Engineer: The target is a putative actophorin from the parasite Histomonas meleagridis, and the sequence may be one domain of it. Actophorins belong to a family of small actin-binding proteins.
Target sequence: MFTGIKVHDDCMPVFNDFKIGHKYSYVLFTFSDDERFIIVDKTGPKGSTYDDFLADLPERDVRFAVYDYDFTNDDGNLRNRLIFVSWVPNAAPARKKMISASTRISFKNALPGVGPSIQANNLADLNEEEVRARCLASMK
The binder is a 77-residue minibinder, and it serves as the first reference.
Starting design: NIINFFSEDEYKNFYREIEELKDDDPGEMRKLLRDILVQTQNQINQLVKKGGKDEDDIDELRDLIFLDKILREVLNR

Co-folded model of the target and the binder:
Amino acid sequence: MFTGIKVHDDCMPVFNDFKIGHKYSYVLFTFSDDERFIIVDKTGPKGSTYDDFLADLPERDVRFAVYDYDFTNDDGNLRNRLIFVSWVPNAAPARKKMISASTRISFKNALPGVGPSIQANNLADLNEEEVRARCLASMK
Amino acid sequence: NIINFFSEDEYKNFYREIEELKDDDPGEMRKLLRDILVQTQNQINQLVKKGGKDEDDIDELRDLIFLDKILREVLNR
Repeated sequence: MFTGIKVHDDCMPVFNDFKIGHKYSYVLFTFSDDERFIIVDKTGPKGSTYDDFLADLPERDVRFAVYDYDFTNDDGNLRNRLIFVSWVPNAAPARKKMISASTRISFKNALPGVGPSIQANNLADLNEEEVRARCLASMK
Repeated sequence: NIINFFSEDEYKNFYREIEELKDDDPGEMRKLLRDILVQTQNQINQLVKKGGKDEDDIDELRDLIFLDKILREVLNR
């Protein structure tokens, strides 16, 4: 399906540890130096917070991420969604922005069971009120 | 929100950065840009086949069309 950039073999085992094993609060993915692969950049150990996740997002580079998001709905009940984040900060090089945009759909489709997708150019795009609203809307 | 192309200054800056990359290594960068163009067109085709009713899919398609336009313009110069 993708003619250029492939998902490295290490990505799916780490994603399954995240999704099925519940070993991580989040996983960051980046492009390999030769830009032939999407690779695992970093994992957030279980117990990591949303602020920890935001702090790991680089100011001048792109990432894809999955985050295991717990929240309370309007009735006070605990809910959970796995969210996909495409981090494309304004200060990232144009080359990285191009590669991210052209790769995003195929990569998200390779990650089964991920719910809402959020595209962010800055940290304000990832404020928790907006993320929670996206998660609630996706649960219908 | 996706690659922000709505401001004229941001569009010009993005276009200039791509042109500078092409000028630095004309053969290699032209190959990369063509590969990215093919990937962009494949993703556009995937969204069109899907039927494109989701608002997120429509926003993604708009960004991919802008990227397709920019890459074709840069590659034709």
What does the site look like?

Analyst: Its core is a target helix running from A94 to S106, with greasy residues (A94, M98, A101, I105) among positive ones (R95, K97, R104). Around it lie the loop F2 to G4, the strand residues S117 and Q119, loop residue N121, and R134. Every structure and every outcome here is a computational prediction; no laboratory measurement informs any of it.

Engineer: Trial 1 makes two substitutions, I3V in the binder's opening loop and L47F in helix 2. What happens?

Analyst: In the reference, I3 lies loosely near target K97, A101 and N121, while L47 packs against target I105. The pair is computed to be unfavorable, so the reference stands. The variant has no reliably modelled pose, so its new contacts are unknown. Phenylalanine may be too bulky beside I105, but the two changes are not separated.

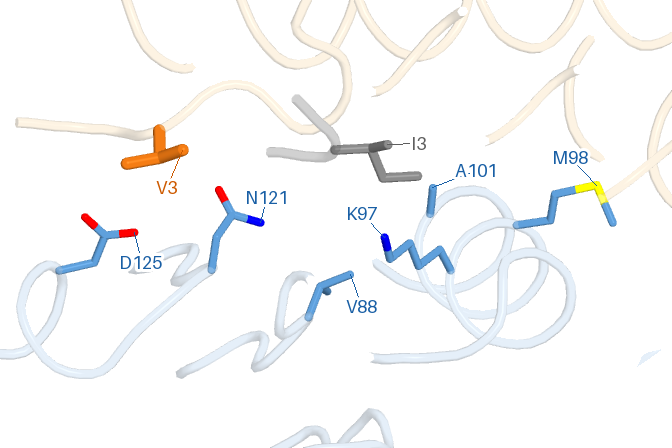
Close-up of I3V laid onto the earlier design's pose, with the old side chain gray, the new one orange, and target residues including K97, A101 and N121 blue. Here and below, any dashes link polar atoms that lie close in one sampled model; the description keeps to bonds found in a majority of the models.

Engineer: Trial 2 combines V38L in helix 2 with D56Y in helix 3.

Analyst: V38 sits near target T3, and D56 near target S117, both with slight contact. Against the reference, the change is computed to be neutral, and the reference is kept. Y56 now hydrogen-bonds to and packs on target R134, and binder Q46 gains a hydrogen bond to N109. L38 has no steady contact, while F14 loses K97 and L21 loses R95. Gains and losses plausibly cancel.

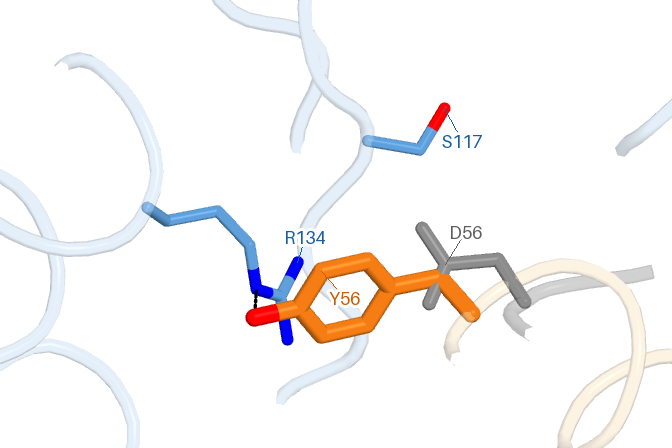
Close-up of D56Y with target residues S117 and R134.

Engineer: Trial 3 pairs I2V, in the opening loop, with L47F again.

Analyst: I2 makes a hydrogen bond from its backbone to target N121, and L47 covers I105. This combination, too, is computed to be unfavorable, leaving the reference in place. The model offers no trustworthy placement for either new residue. F47 has now appeared with two different partners, which fits the idea that it suits I105 poorly, without proving it.

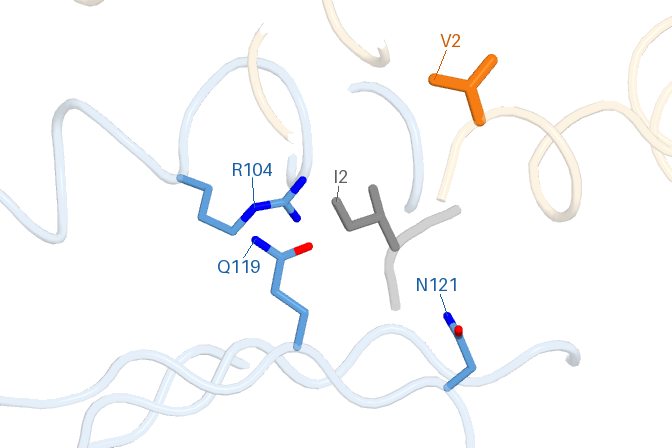
Close-up of I2V laid onto the earlier design's pose, with target residues R104, Q119 and N121.

Engineer: Trial 4 trims I18V in helix 1 and enlarges I36Y in helix 2. Both face the same target residue, don't they?

Analyst: Yes, I18 and I36 both pack on target M98. The double substitution is computed to be strongly unfavorable, and the reference is unchanged. No dependable pose shows where V18 or Y36 goes. A likely reason is poor fit around M98, with one side chain smaller and the other larger and more polar; which matters more is unresolved.

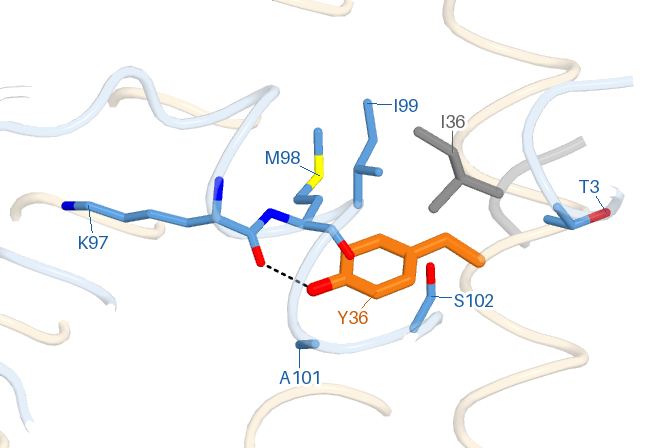
Close-up of I36Y with target residues including K97, M98, I99 and S102.

Engineer: Trial 5 replaces two polar residues with greasy ones: N1I in the opening loop and D63M in helix 3.

Analyst: N1 lies lightly against target Q119, A120 and N121, and D63 is close to Q119. Relative to the reference, these substitutions are computed to be unfavorable, and they are not carried forward. The variant's contacts cannot be read with confidence. Greasy side chains may simply suit the polar Q119 and N121 less well.

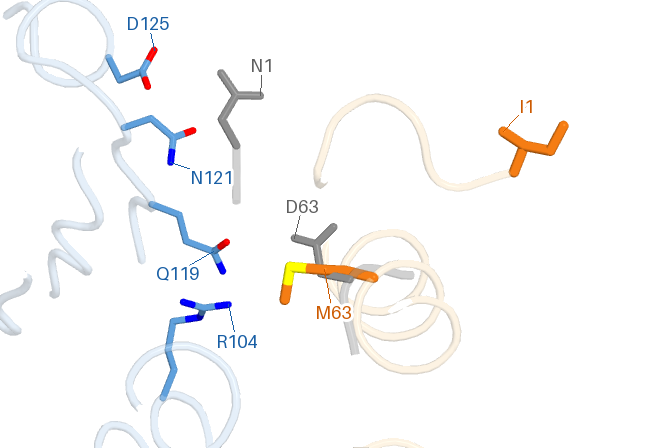
Close-up of N1I and D63M laid onto the earlier design's pose, with target residues including Q119 and N121.

Engineer: Trial 6 stays in helix 2, with D35T and I36L.

Analyst: D35 is loosely placed near target T3, and I36 packs on M98. The result is computed to be neutral, so the reference remains. Yet contacts increase: T35 packs on F2 and G4, and L36 touches M98, I99 and S102. Elsewhere, E17 hydrogen-bonds to the backbone of A94, Q39 to the backbone of I5, and L32 packs on I99. The contacts do not explain why this brings no predicted gain.

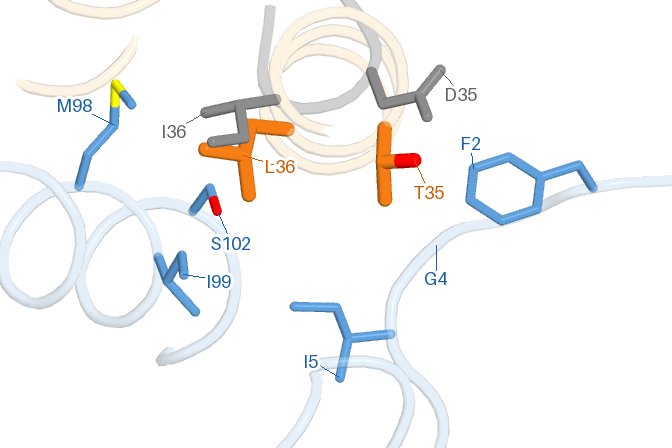
Close-up of I36L and D35T with target residues including F2, G4, M98 and S102.

Engineer: Trial 7 has Q39V in helix 2 and L67M in helix 3.

Analyst: Q39 packs on target F2 and S102; L67 packs on M98. The pair is computed to be unfavorable, and the reference holds. Neither new side chain is placed confidently. Valine cannot hydrogen-bond through its side chain, which may be a cost beside S102, though L67M could contribute.

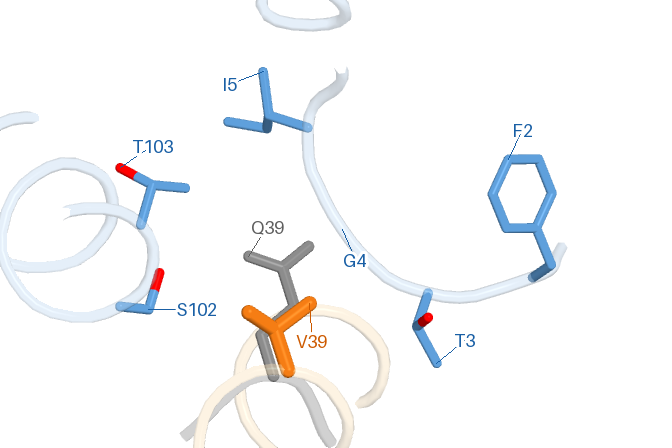
Close-up of Q39V with target residues including F2, G4 and S102.

Engineer: Trial 8 tests Q46H in helix 2 with L64S in helix 3.

Analyst: Q46 is near target I105, S106 and N109, and L64 is near A101 and I105, all light contacts. Computed to be unfavorable, the double change leaves the reference as it was. Its pose is too uncertain to assign contacts. Small, polar serine probably offers A101 and I105 less greasy cover than leucine, but H46 is not ruled out as the cause.

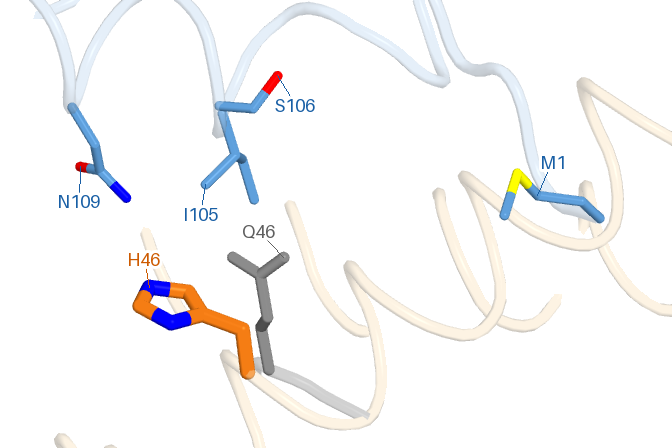
Close-up of Q46H with target residues including I105, S106 and N109.

Engineer: Trial 9 puts charges at two greasy positions: I18R in helix 1 and L64E in helix 3.

Analyst: I18 packs on target M98, while L64 sits by A101 and I105. The outcome is computed to be strongly unfavorable, and the reference does not move. The model gives no settled view of R18 or E64. Charged side chains are likely poor company for these greasy target residues.

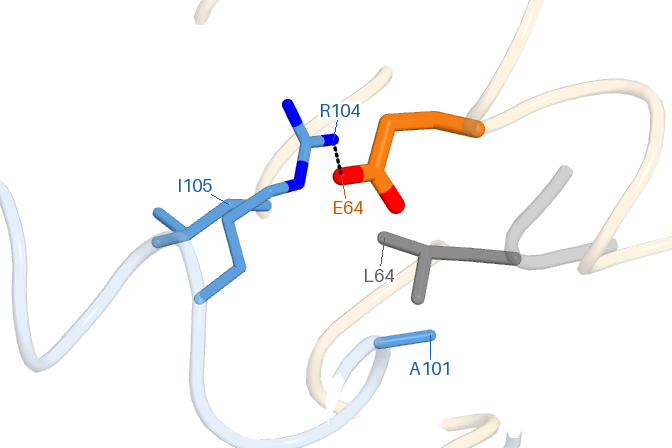
Close-up of L64E with target residues A101, R104 and I105.

Engineer: Trial 10 swaps F5M in the opening loop and I36V in helix 2.

Analyst: F5 has no steady target contact; I36 packs on M98. This pair is computed to be favorable and becomes the new reference, now carrying M5 and V36. M5 still touches nothing steadily, and V36 keeps M98. I18 also gains A94, and Q39 gains G4. The slimmer valine may let its neighbors settle closer, though F5M is not tested alone.

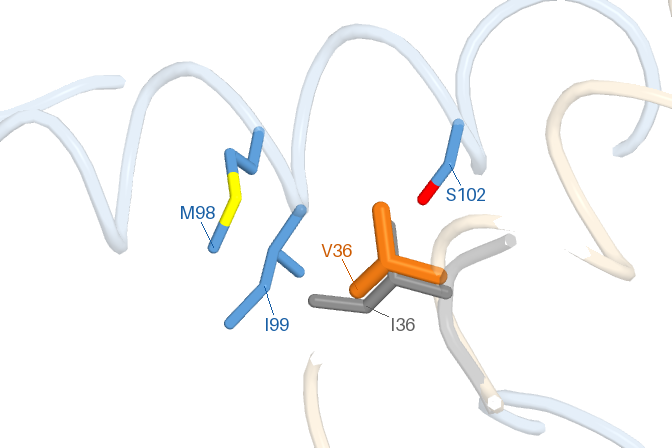
Close-up of I36V with target residues M98, I99 and S102.

Engineer: On that reference, trial 11 makes two helix 2 residues polar and uncharged: M29Q and D35S.

Analyst: M29 packs on target R95, and D35 on F2. The substitutions are computed to be neutral, so M29 and D35 stay. Q29 exchanges packing for a hydrogen bond to R95, S35 has only slight contact with T3, and Q39 loses S102. The new bond may roughly offset the lost packing.

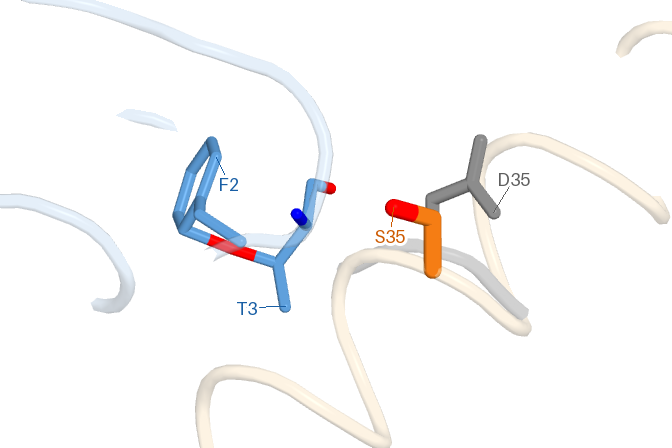
Close-up of D35S with target residues F2 and T3.

Engineer: Trial 12 introduces L21Y in helix 1 and L64R in helix 3.

Analyst: L21 packs on target R95, and L64 lies near A101 and I105. Again the reference survives: the pair is computed to be unfavorable. No firm contacts can be given for Y21 or R64. Arginine's charge is a plausible problem beside greasy A101 and I105, but the effect of Y21 is not isolated.

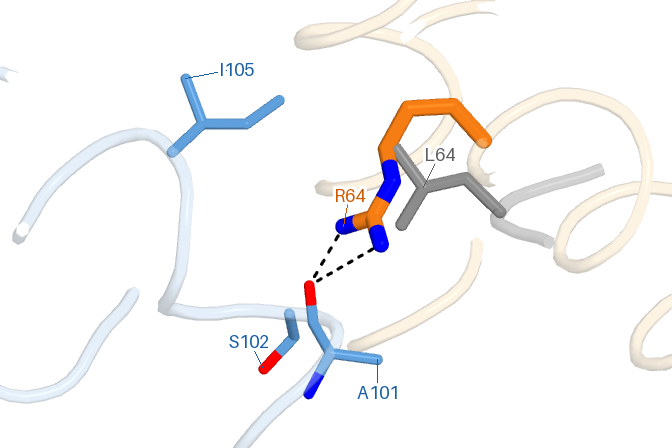
Close-up of L64R with target residues A101, S102 and I105.

Engineer: Trial 13 returns to helix 2 with D35A and Q39K.

Analyst: D35 packs on target F2, and Q39 on G4 and S102. Together the changes are computed to be strongly unfavorable, and the reference is retained. The pose is not reliable enough to locate A35 or K39. Lysine adds positive charge against a site already rich in it, a possible reason.

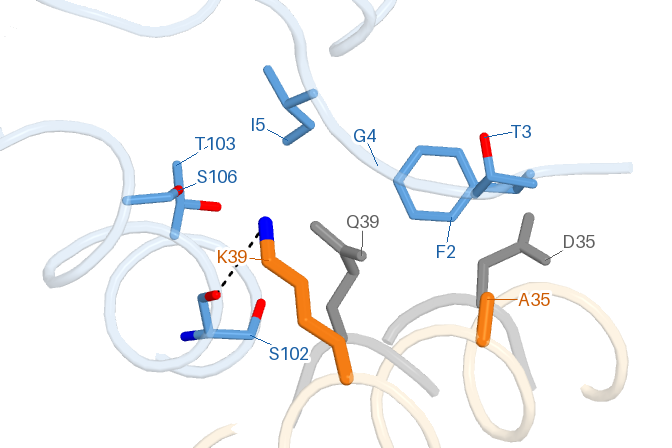
Close-up of Q39K and D35A with target residues including F2, G4 and S102.

Engineer: Trial 14 adds a charge with N13R in helix 1 and shortens M29A in helix 2.

Analyst: N13 has no steady target contact, while M29 packs on R95. The combination is computed to be favorable, and R13 and A29 enter the new reference. The R13 side chain hydrogen-bonds to the backbone of N90, despite the like charge of nearby K97; A29 makes no steady contact. The new bond may outweigh the lost packing, but the two effects are not separated.

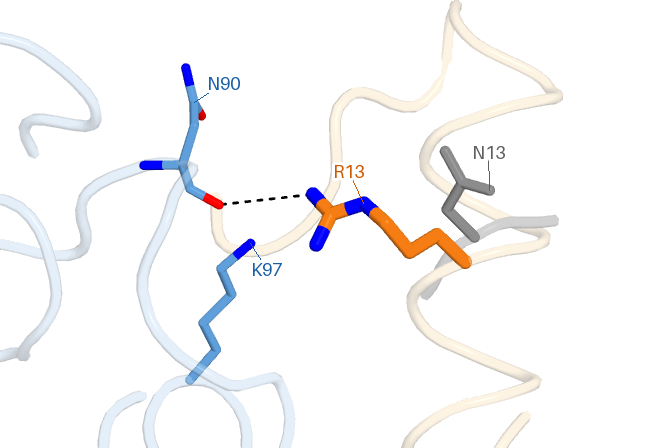
Close-up of N13R with target residues N90 and K97.

Engineer: Trial 15 has I3N in the opening loop and D59E in helix 3. Does either residue touch the target beforehand?

Analyst: Neither does steadily. The pair is computed to be unfavorable, and the reference stays. N3 comes only lightly near target D125, and E59 remains without contact. F14 gains M98, but N1 loses its backbone hydrogen bond to N121, and I2 loses A101. Those losses in the opening loop may account for the result.

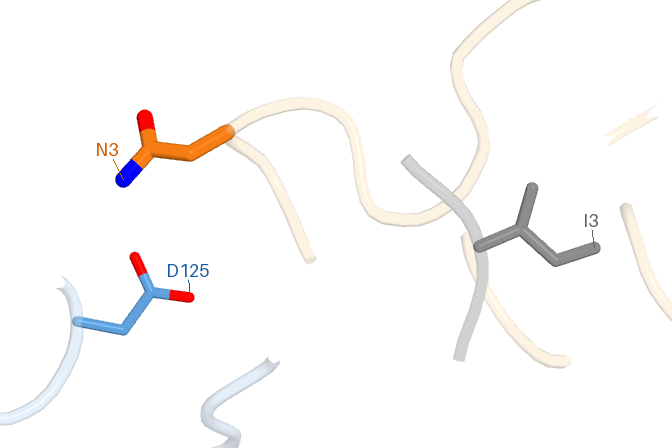
Close-up of I3N, with the old binder laid onto the new pose, and target residue D125.

Engineer: Trial 16 makes two conservative swaps, I18L in helix 1 and E60D in helix 3.

Analyst: I18 packs on target A94 and M98; E60 packs on R104 and I105 and forms a salt bridge with R104. The change is computed to be favorable, giving a new reference with L18 and D60. L18 keeps both contacts. D60 keeps the salt bridge and I105, and gains a hydrogen bond to Q119, while V38 gains F2. The added polar bond may help, but the contributions are not isolated.

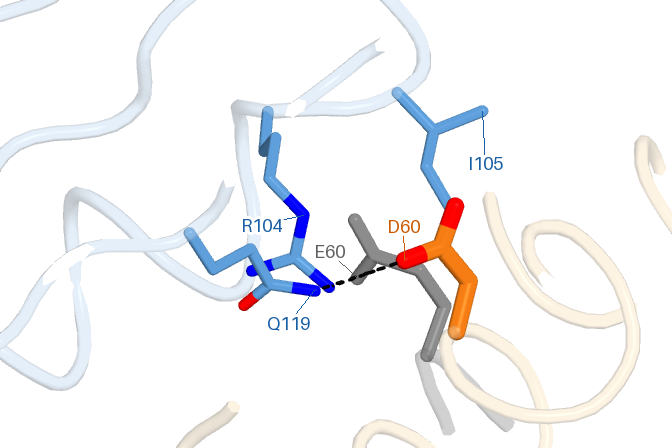
Close-up of E60D with target residues R104, I105 and Q119.

Engineer: Which design is best overall?

Analyst: The one from trial 16, computed to be strongly favorable against the starting design. It combines F5M, N13R, I18L, M29A, I36V and E60D.
Final design: NIINMFSEDEYKRFYRELEELKDDDPGEARKLLRDVLVQTQNQINQLVKKGGKDEDDIDDLRDLIFLDKILREVLNR

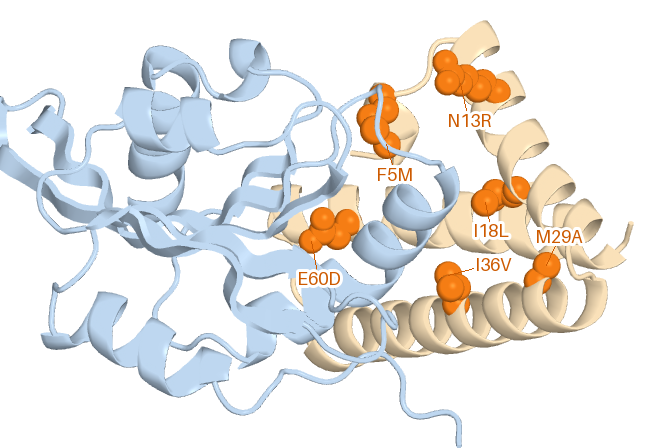
The whole final complex, with the target pale blue, the binder pale orange, and the side chains that differ from the start as orange spheres.

Engineer: What does this target want from a binder?

Analyst: The predictions favor a greasy center with polar contacts around it. At 18, isoleucine or leucine covers A94 and M98; valine and arginine appear only in strongly unfavorable pairs. At 36, compact valine or isoleucine suits M98, leucine is neutral in its pair, and tyrosine is best avoided. Leucine looks safest at 47, beside I105, and at 64, where serine, glutamate and arginine all sit in unfavorable pairs.

Around that center, an acid at 60 pairs with R104, and D56 forms a salt bridge with R134 in the final model. Q43 hydrogen-bonds to the backbone of S102 and I105 and is never varied. Glutamine is favored at 39 over valine or lysine, while 35 tolerates threonine or serine in neutral pairs. In the opening loop, the original N1, I2 and I3 remain the safer choices. R13 is less certain: its bond to N90 is absent from the final interface. Since every trial changes two residues, these are leanings, not isolated effects, and whether any design really binds is unknown.